# Fitting a nanobody to the helical face of a STAS domain

This site asks a binder to cover greasy side chains while accommodating the charges beside them. The target, a STAS domain-containing protein from Betaproteobacteria, presents helices rich in leucine and alanine, bordered by arginines and acidic residues.

Target sequence: MTTTGAEVVRLEGALTMRSVGAWVNRPLPAGDVVVDFSAVGEADSAALALLLEWMRRTRKSGSAVTVRALPAGLLSLAALYDLSDLLSLSR

Starting nanobody (VHH): QVQLVESGGGLVQAGGSLRLSCAASGSISRVFYMGWYRQAPGKQRELVAAILSGGHTLYADSVKGRFTISRDNAKNTVYLQMNSLKPGDTAVYYCNLLRIGRGGLYDYWGQGTQVTVSS

Folding the sequences together gives this model.
Amino acid sequence: MTTTGAEVVRLEGALTMRSVGAWVNRPLPAGDVVVDFSAVGEADSAALALLLEWMRRTRKSGSAVTVRALPAGLLSLAALYDLSDLLSLSR
Amino acid sequence: QVQLVESGGGLVQAGGSLRLSCAASGSISRVFYMGWYRQAPGKQRELVAAILSGGHTLYADSVKGRFTISRDNAKNTVYLQMNSLKPGDTAVYYCNLLRIGRGGLYDYWGQGTQVTVSS
């Protein structure tokens, strides 16, 4: 899904089970959101948990999350969890 | 169909401890995580802790070092040990199970259990 005027949320640093706690409860912009991974370093399945939490929230308001610049390691991990279709909209 | 049964809430003084339990039954294949959320009056529901299918745990920063999530796989039950409770932890705590299916994400919620921390 591509939307004009979607807000960009740029993640940065490590997104691991030790660090995602700082992000997970942050309020998201209203409407469609692009989550940008270009500044993300180390990441594990906790990063996918963060994405899924944010997608759940935005779906409830009728909006969508798209993903930009997903690291190859996370892409492989998403395939392992059968999340590839869910995440296929933007990288 | 997934059913979640919560227990362990109550009234406790600040500094005290409580242990919440959530037993899952029904169609529990392909679970991505089970976890706990809480909602205080006038606030949005927030994630407290989750345990992922691979065993990794994650915690909101506000509870790190005080709360511990654990899982008994044989019983499909997760626990939340809450230590060093503060009045700010007062909320309804909800068990959540997130599974992945053909239509995307499916989430299931318990009825909630009240935790009240008095000063």

Numbering runs sequentially along each chain, without an antibody scheme. All structures and binding changes here come from computation, not from experiments. Each step applies its swaps to the best design so far.

## Step 1: F32I+L52F+G103D+L105Y

Binder Phe32, in CDR1, sits against target Leu48, Ala49, Leu52 and Tyr81. The binder's Leu52 (CDR2) meets target Ser45 and Ala49. In CDR3, Gly103 grazes target Arg59, and Leu105 rests on target Leu52 and Leu86.

The variant is a far poorer predicted binder. Ile32 reaches only target Leu83, while the new Phe52 loses Ser45 and Tyr105 trades target Leu52 for Arg59. Losing the ring that spans the hydrophobic patch is one plausible cause.

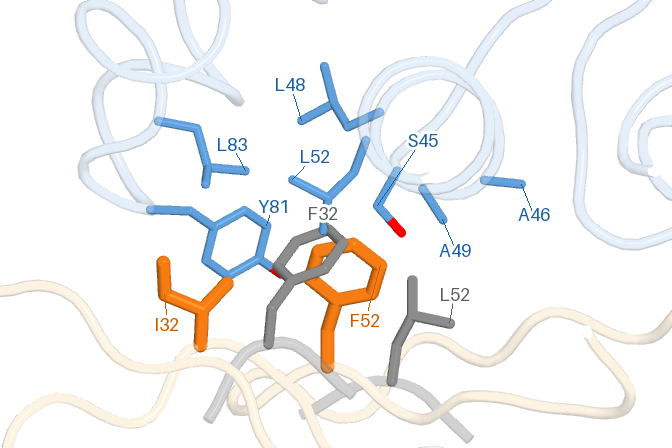
F32I and L52F near target Leu48, Ala49 and Tyr81, with old side chains gray, new ones orange and target residues blue. The close-ups each come from a single predicted structure, whose polar contacts are dashed; the text counts only contacts that most of the models share.

## Step 2: F32W+L58G+L98I

Binder Phe32 gains a larger ring, Leu58 (CDR2) gives up the side chain touching target Val20, and Leu98 (CDR3), which meets target Leu52, changes its branching.

These swaps are predicted to weaken binding greatly. No reliable pose emerges, so contacts cannot explain the result.

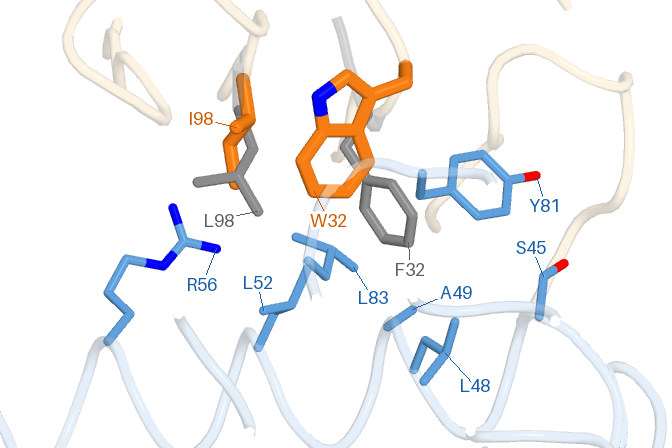
F32W and L98I, overlaid on the earlier pose, near target Leu48, Leu52 and Tyr81.

## Step 3: F32Y+S53G+L58F+R99L

Binder Phe32 gains a hydroxyl at the hydrophobic patch, and Leu58 becomes aromatic beside target Val20. Ser53 only brushes target Tyr81, and Arg99 has no lasting partner.

A much weaker binder is expected, and its placement is uncertain. Burying a hydroxyl among leucines may be costly.

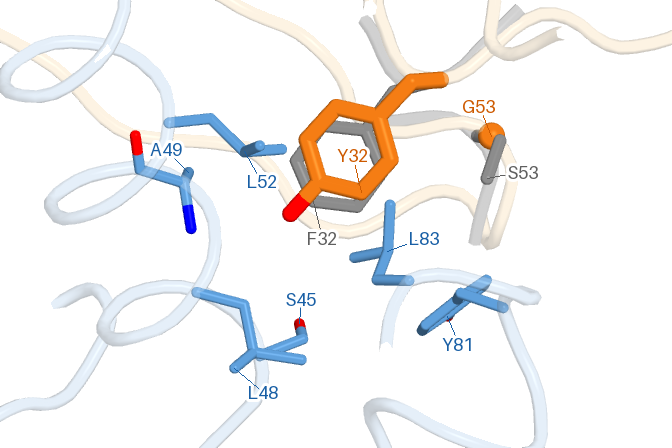
F32Y and S53G near target Leu48, Leu52 and Tyr81.

## Step 4: L52Y+N96E+D107R

Binder Leu52 lies on target Ser45 and Ala49. In CDR3, Asn96 hydrogen-bonds to target Arg56, and Asp107 forms a salt bridge with it.

The set is predicted to be strongly deleterious, with no dependable pose. Arg107 would face a like charge, and Tyr52 may crowd the helix.

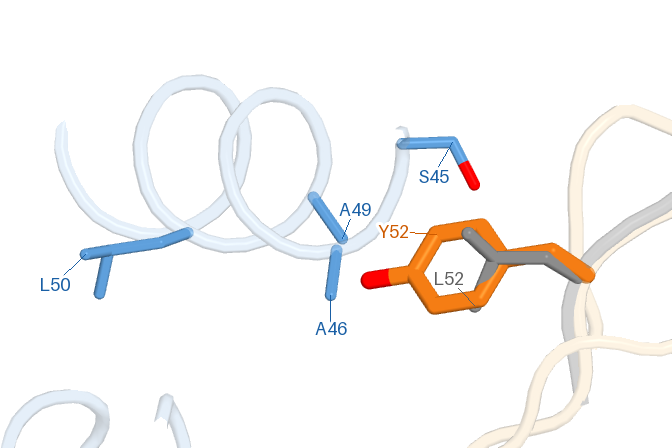
L52Y, overlaid on the earlier pose, near target Ser45 and Ala49.

## Step 5: R30M+L105I+D107I

Binder Arg30 (CDR1) and Asp107 pair with target Asp82 and Arg56, respectively. Leu105 touches target Leu52 and Leu86.

This combination is expected to reduce affinity sharply. The complex is poorly defined, perhaps because both salt bridges disappear together.

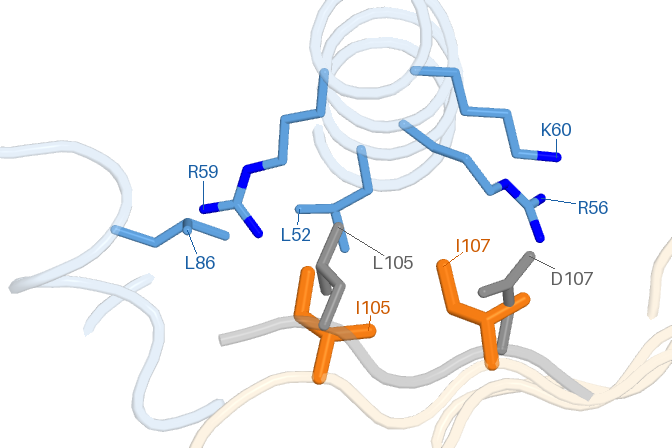
L105I and D107I, overlaid on the earlier pose, near target Leu52, Arg56 and Leu86.

## Step 6: H56D+L58F+I100V+L105M

In CDR2, His56 contacts target Met17 and Asp44, and Leu58 contacts Val20. In CDR3, Ile100 meets target Leu83, and Leu105 meets target Leu52 and Leu86.

The swaps are predicted to be about neutral, and the starting design stays. Phe58 adds target Met17 and Ala49, Val100 adds Leu86, and Met105 adds Met55, Arg56 and Arg59. Lost contacts, from Asp56 to target Asp44 and from binder Leu52 to Ala49, may offset these gains.

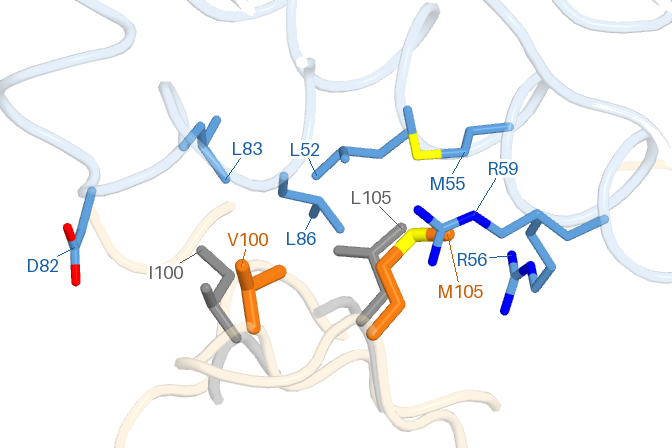
L105M and I100V near target Met55, Arg59, Leu83 and Leu86.

## Step 7: R30K+Y33H+D107S

Binder Arg30 pairs with target Asp82, while Tyr33 (CDR1) and Asp107 both engage target Arg56.

Predicted binding is far weaker, and no trustworthy pose results. Lysine preserves the charge at position 30, but shortening two partners of Arg56 could leave that arginine unsupported.

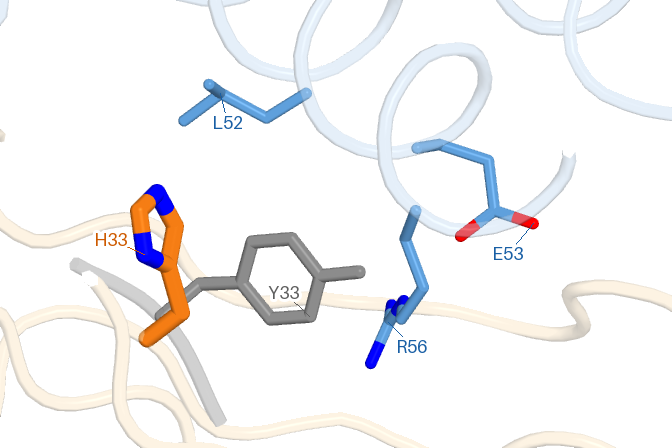
Y33H, overlaid on the earlier pose, near target Glu53 and Arg56.

## Step 8: R30V+L98Q+I100L+G104D

Binder Arg30, Leu98 and Ile100 touch target Asp82, Leu52 and Leu83, respectively. Gly104 skims target Arg59 and Leu86.

The result is a much poorer predicted binder with an unresolved pose. Removing a salt bridge and putting an amide against a leucine could both contribute.

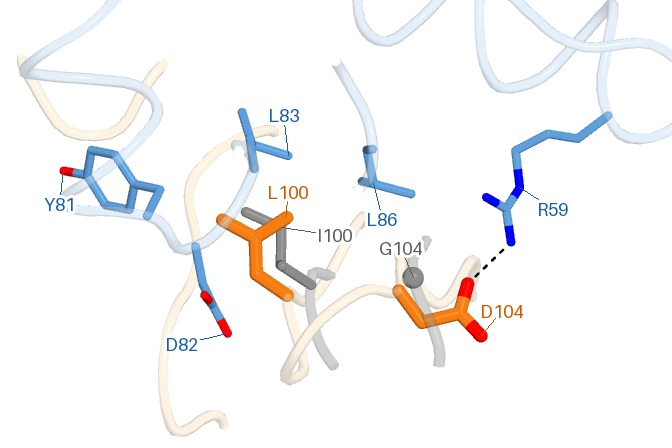
I100L and G104D near target Arg59, Leu83 and Leu86.

## Step 9: L98R+I100L+L105I+D107T

All four swaps fall in CDR3, where Leu98, Ile100 and Leu105 cover target Leu52, Leu83 and Leu86, and Asp107 pairs with target Arg56.

Affinity is expected to drop steeply. Without a credible pose, one can only suspect that Arg98 brings charge onto a greasy surface just as a nearby acid is removed.

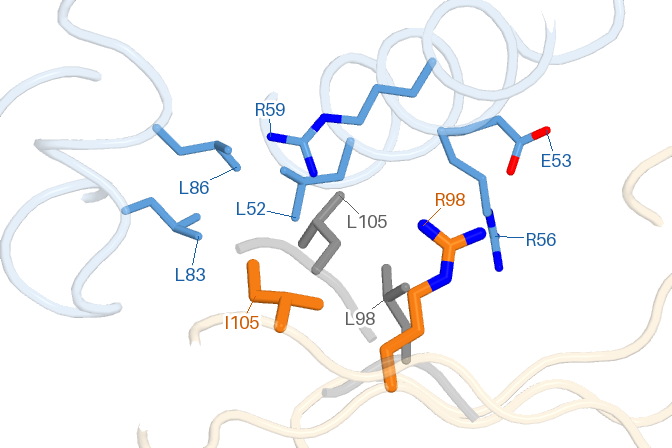
L105I and L98R, overlaid on the earlier pose, near target Leu52, Arg56 and Leu86.

## Step 10: L52F+G54A+L58Y+D107T

Binder Leu52 meets target Ser45 and Ala49, Gly54 grazes Tyr81, Leu58 meets Val20, and Asp107 pairs with Arg56.

These changes are predicted to be highly deleterious, leaving the docking uncertain. Every set with a ring at binder position 52 has fared badly, suggesting limited room there.

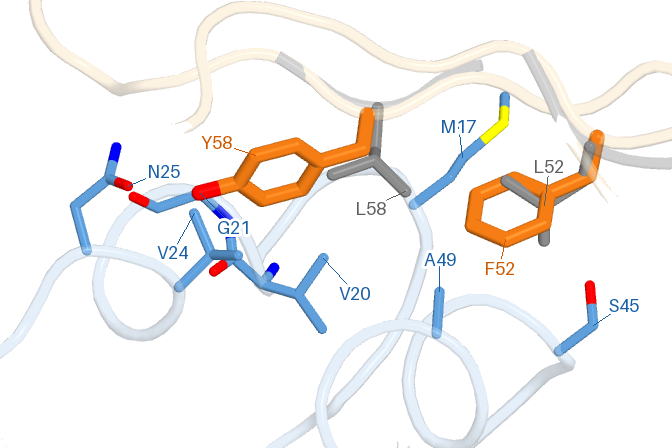
L52F and L58Y, overlaid on the earlier pose, near target Val20, Ser45 and Ala49.

## Step 11: L52I+L58V+I100V+G103S

Binder Leu52 rests on target Ser45 and Ala49, Leu58 on Val20, and Ile100 on Leu83. Gly103 lies just within reach of target Arg59.

The variant is a better predicted binder and becomes the best design so far, with all four swaps carried forward. Ile52 and Val100 retain their contacts, Val58 adds target Ala46, and Ser103 has no stable partner. Binder Tyr33 reaches target Ala49, and framework Asp61 gains hydrogen bonds to the backbone of target Gly21 and Ala22. Compact, branched side chains may let the surfaces settle closer.

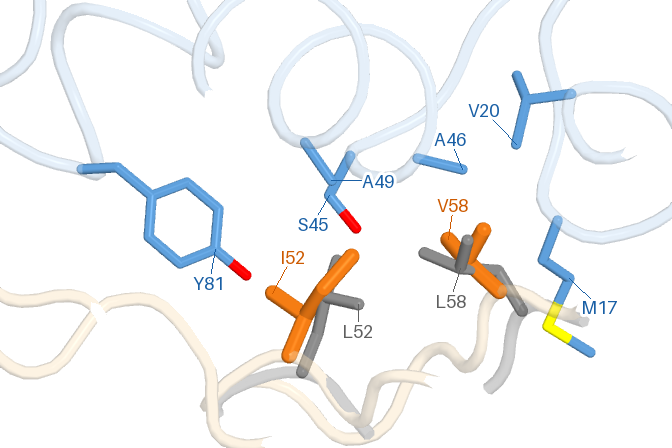
L52I and L58V near target Val20, Ser45, Ala46 and Ala49.

## Step 12: R30K+F32Y+H56Y+L105I

Binder Arg30 now leans on target Asp82, and Phe32 covers the hydrophobic patch. His56 meets target Met17 and Asp44, and Leu105 meets target Leu52 and Leu86.

This set is expected to reduce affinity, despite several new contacts. Lys30 forms a salt bridge with Asp82, Tyr32 hydrogen-bonds to the backbone of target Ser45 and Ala49, and Ile105 bonds through its backbone to Arg59. However, binder Asp61 loses its recently gained hydrogen bonds, hinting at a less favorable seating.

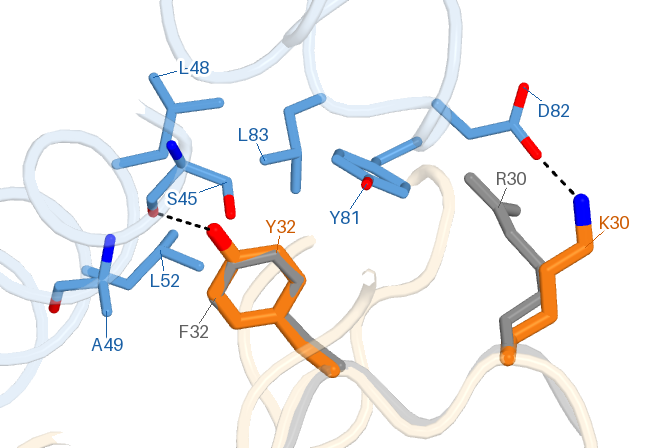
F32Y and R30K near target Ser45, Ala49 and Asp82.

## Step 13: F32Y+S53G+H56Y+V100F

Binder Phe32 spans the patch around target Leu48 and Ala49, Ser53 brushes Tyr81, His56 touches Met17 and Asp44, and Val100 meets Leu83.

A far weaker binder is expected. Phe100 spreads onto target Leu52 and Leu86, and Gly53 hydrogen-bonds to Tyr81, but Tyr32 lacks the contacts with Leu48 and Ala49. Binder Leu105 also leaves target Leu52, and Asp61 loses its bond to Gly21. The added ring may displace its neighbors.

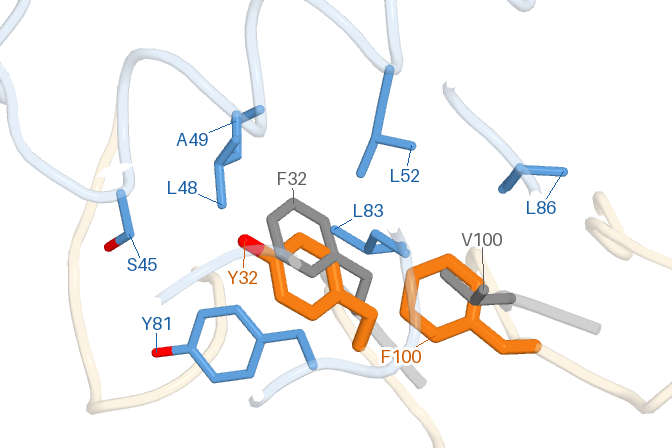
F32Y and V100F near target Leu48, Leu52, Leu83 and Leu86.

## Step 14: G54S+Y59R+L98F+D107L

Binder Gly54 and Tyr59 make glancing contact with target Tyr81 and Gly21. Leu98 touches target Leu52, and Asp107 pairs with Arg56.

The swaps are predicted to weaken binding severely, and no convincing pose is found. Phe98 may be too bulky, and Leu107 may not make up for the lost salt bridge.

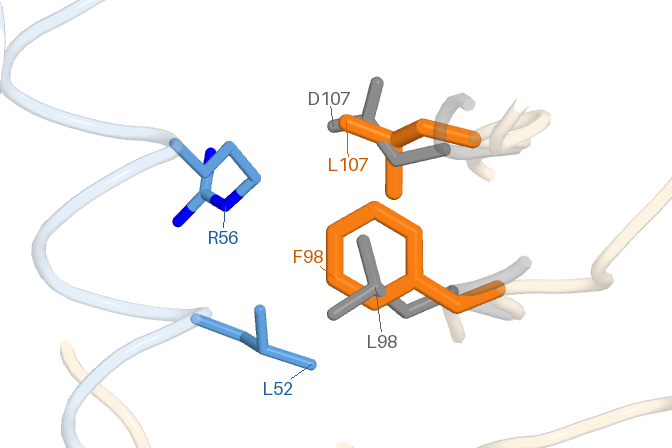
L98F and D107L, overlaid on the earlier pose, near target Leu52 and Arg56.

## Step 15: H56D+T57M+G104K

Binder His56 touches target Met17 and Asp44, Thr57 grazes Met17, and Gly104 has no persistent contact.

Together these are predicted to be beneficial, and all three join the best design so far. Asp56 keeps Met17 and hydrogen-bonds to target Ser45, while binder Gly54 gains a backbone hydrogen bond to Tyr81. Met57 and Lys104 touch the target only lightly. The new bonds may outweigh repulsion between Asp56 and target Asp44, although H56D also belonged to the neutral set in step 6.

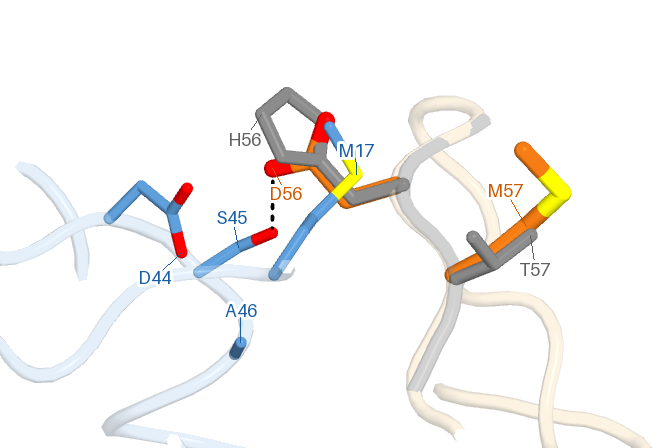
H56D and T57M near target Met17, Asp44 and Ser45.

## Step 16: Y33M+S53V+L105M+D107W

Binder Tyr33 touches target Ala49 and hydrogen-bonds to Arg56, which also pairs with Asp107. Ser53 brushes target Tyr81, and Leu105 contacts target Leu52, Met55, Arg56 and Leu86.

The set is expected to enhance affinity and is carried forward whole. Trp107 lies across target Leu52, Glu53 and Arg56, Val53 rests on Tyr81, and Met105 exchanges Arg56 for Arg59. Met33 only skims Ala49. Target Arg56 loses its salt bridge and its hydrogen bonds from binder Tyr33 and Tyr37. A broad indole ring may compensate where smaller replacements at position 107 could not, though no variant isolates it.

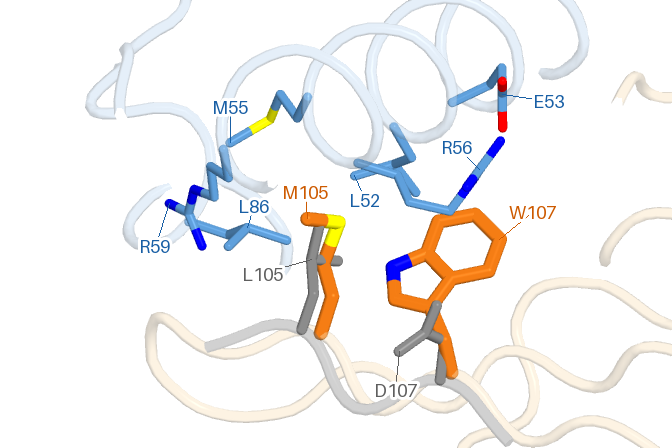
L105M and D107W near target Leu52, Glu53, Arg56 and Arg59.

## Step 17: M33F+L98I+K104N

Binder Met33 and Lys104 lightly touch target Ala49 and Leu86, while Leu98 rests on target Leu52.

The variant is a far poorer predicted binder and is dropped. Phe33 meets Ala49 more fully and Asn104 still grazes Leu86, but Ile98 loses target Leu52. Binder Phe32, Asp61 and Met105 also shed contacts. Leucine's shape at position 98 may matter, since every set replacing it fares badly.

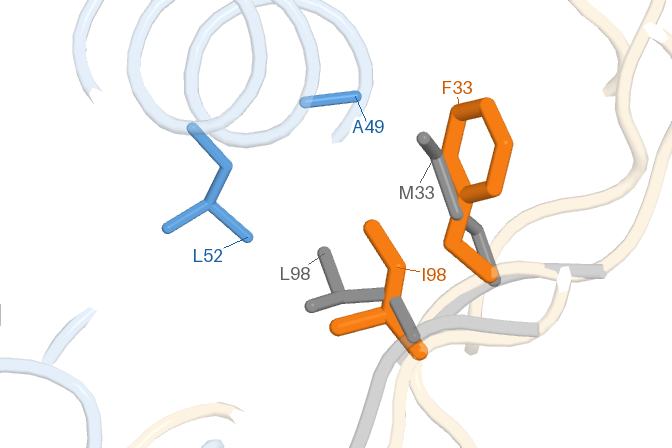
M33F and L98I near target Ala49 and Leu52.

## What this target wants from a binder

The best design overall comes from step 16. It is a far better predicted binder than the start, with a confidently modelled interface.

Final sequence: QVQLVESGGGLVQAGGSLRLSCAASGSISRVFMMGWYRQAPGKQRELVAAIIVGGDMVYADSVKGRFTISRDNAKNTVYLQMNSLKPGDTAVYYCNLLRVGRSKMYWYWGQGTQVTVSS

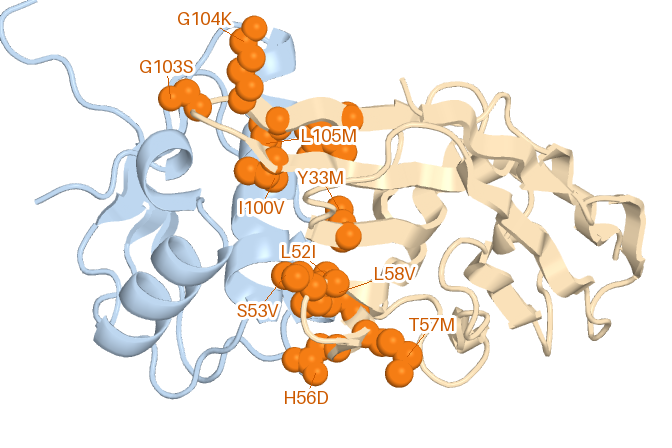
The whole final complex, with the target pale blue, the binder pale orange and side chains that differ from the start as orange spheres.

Because swaps always come in groups, preferences at single positions remain inferences. The predictions favor a hydrophobic center, with binder Phe32 spanning target Leu48, Ala49, Leu52, Tyr81 and Leu83, and binder Leu98 supporting it on target Leu52. Compact, branched binder residues suit the surroundings: Ile52 on Ser45, Ala46 and Ala49, Val53 on Tyr81, Val58 on Val20 and Ala46, and Val100 on Leu83. Flexible Met105 and broad Trp107 cover the target helix from Leu52 to Arg59.

At the rim, the favored design pairs binder Arg30 with target Asp82 and places Asp56 against Met17. Its framework contributes hydrogen bonds from Tyr37 to target Glu53, Leu47 to Asn25, Asp61 to Gly21 and Ala22, and Lys64 to Arg18.

The predictions argue against replacing binder Arg30, Phe32 or Leu98, against rings at binder positions 52 and 100, and against exchanging Asp107 for a small, aliphatic or positive residue. They also disfavor gaining local contacts at the expense of the surrounding fit.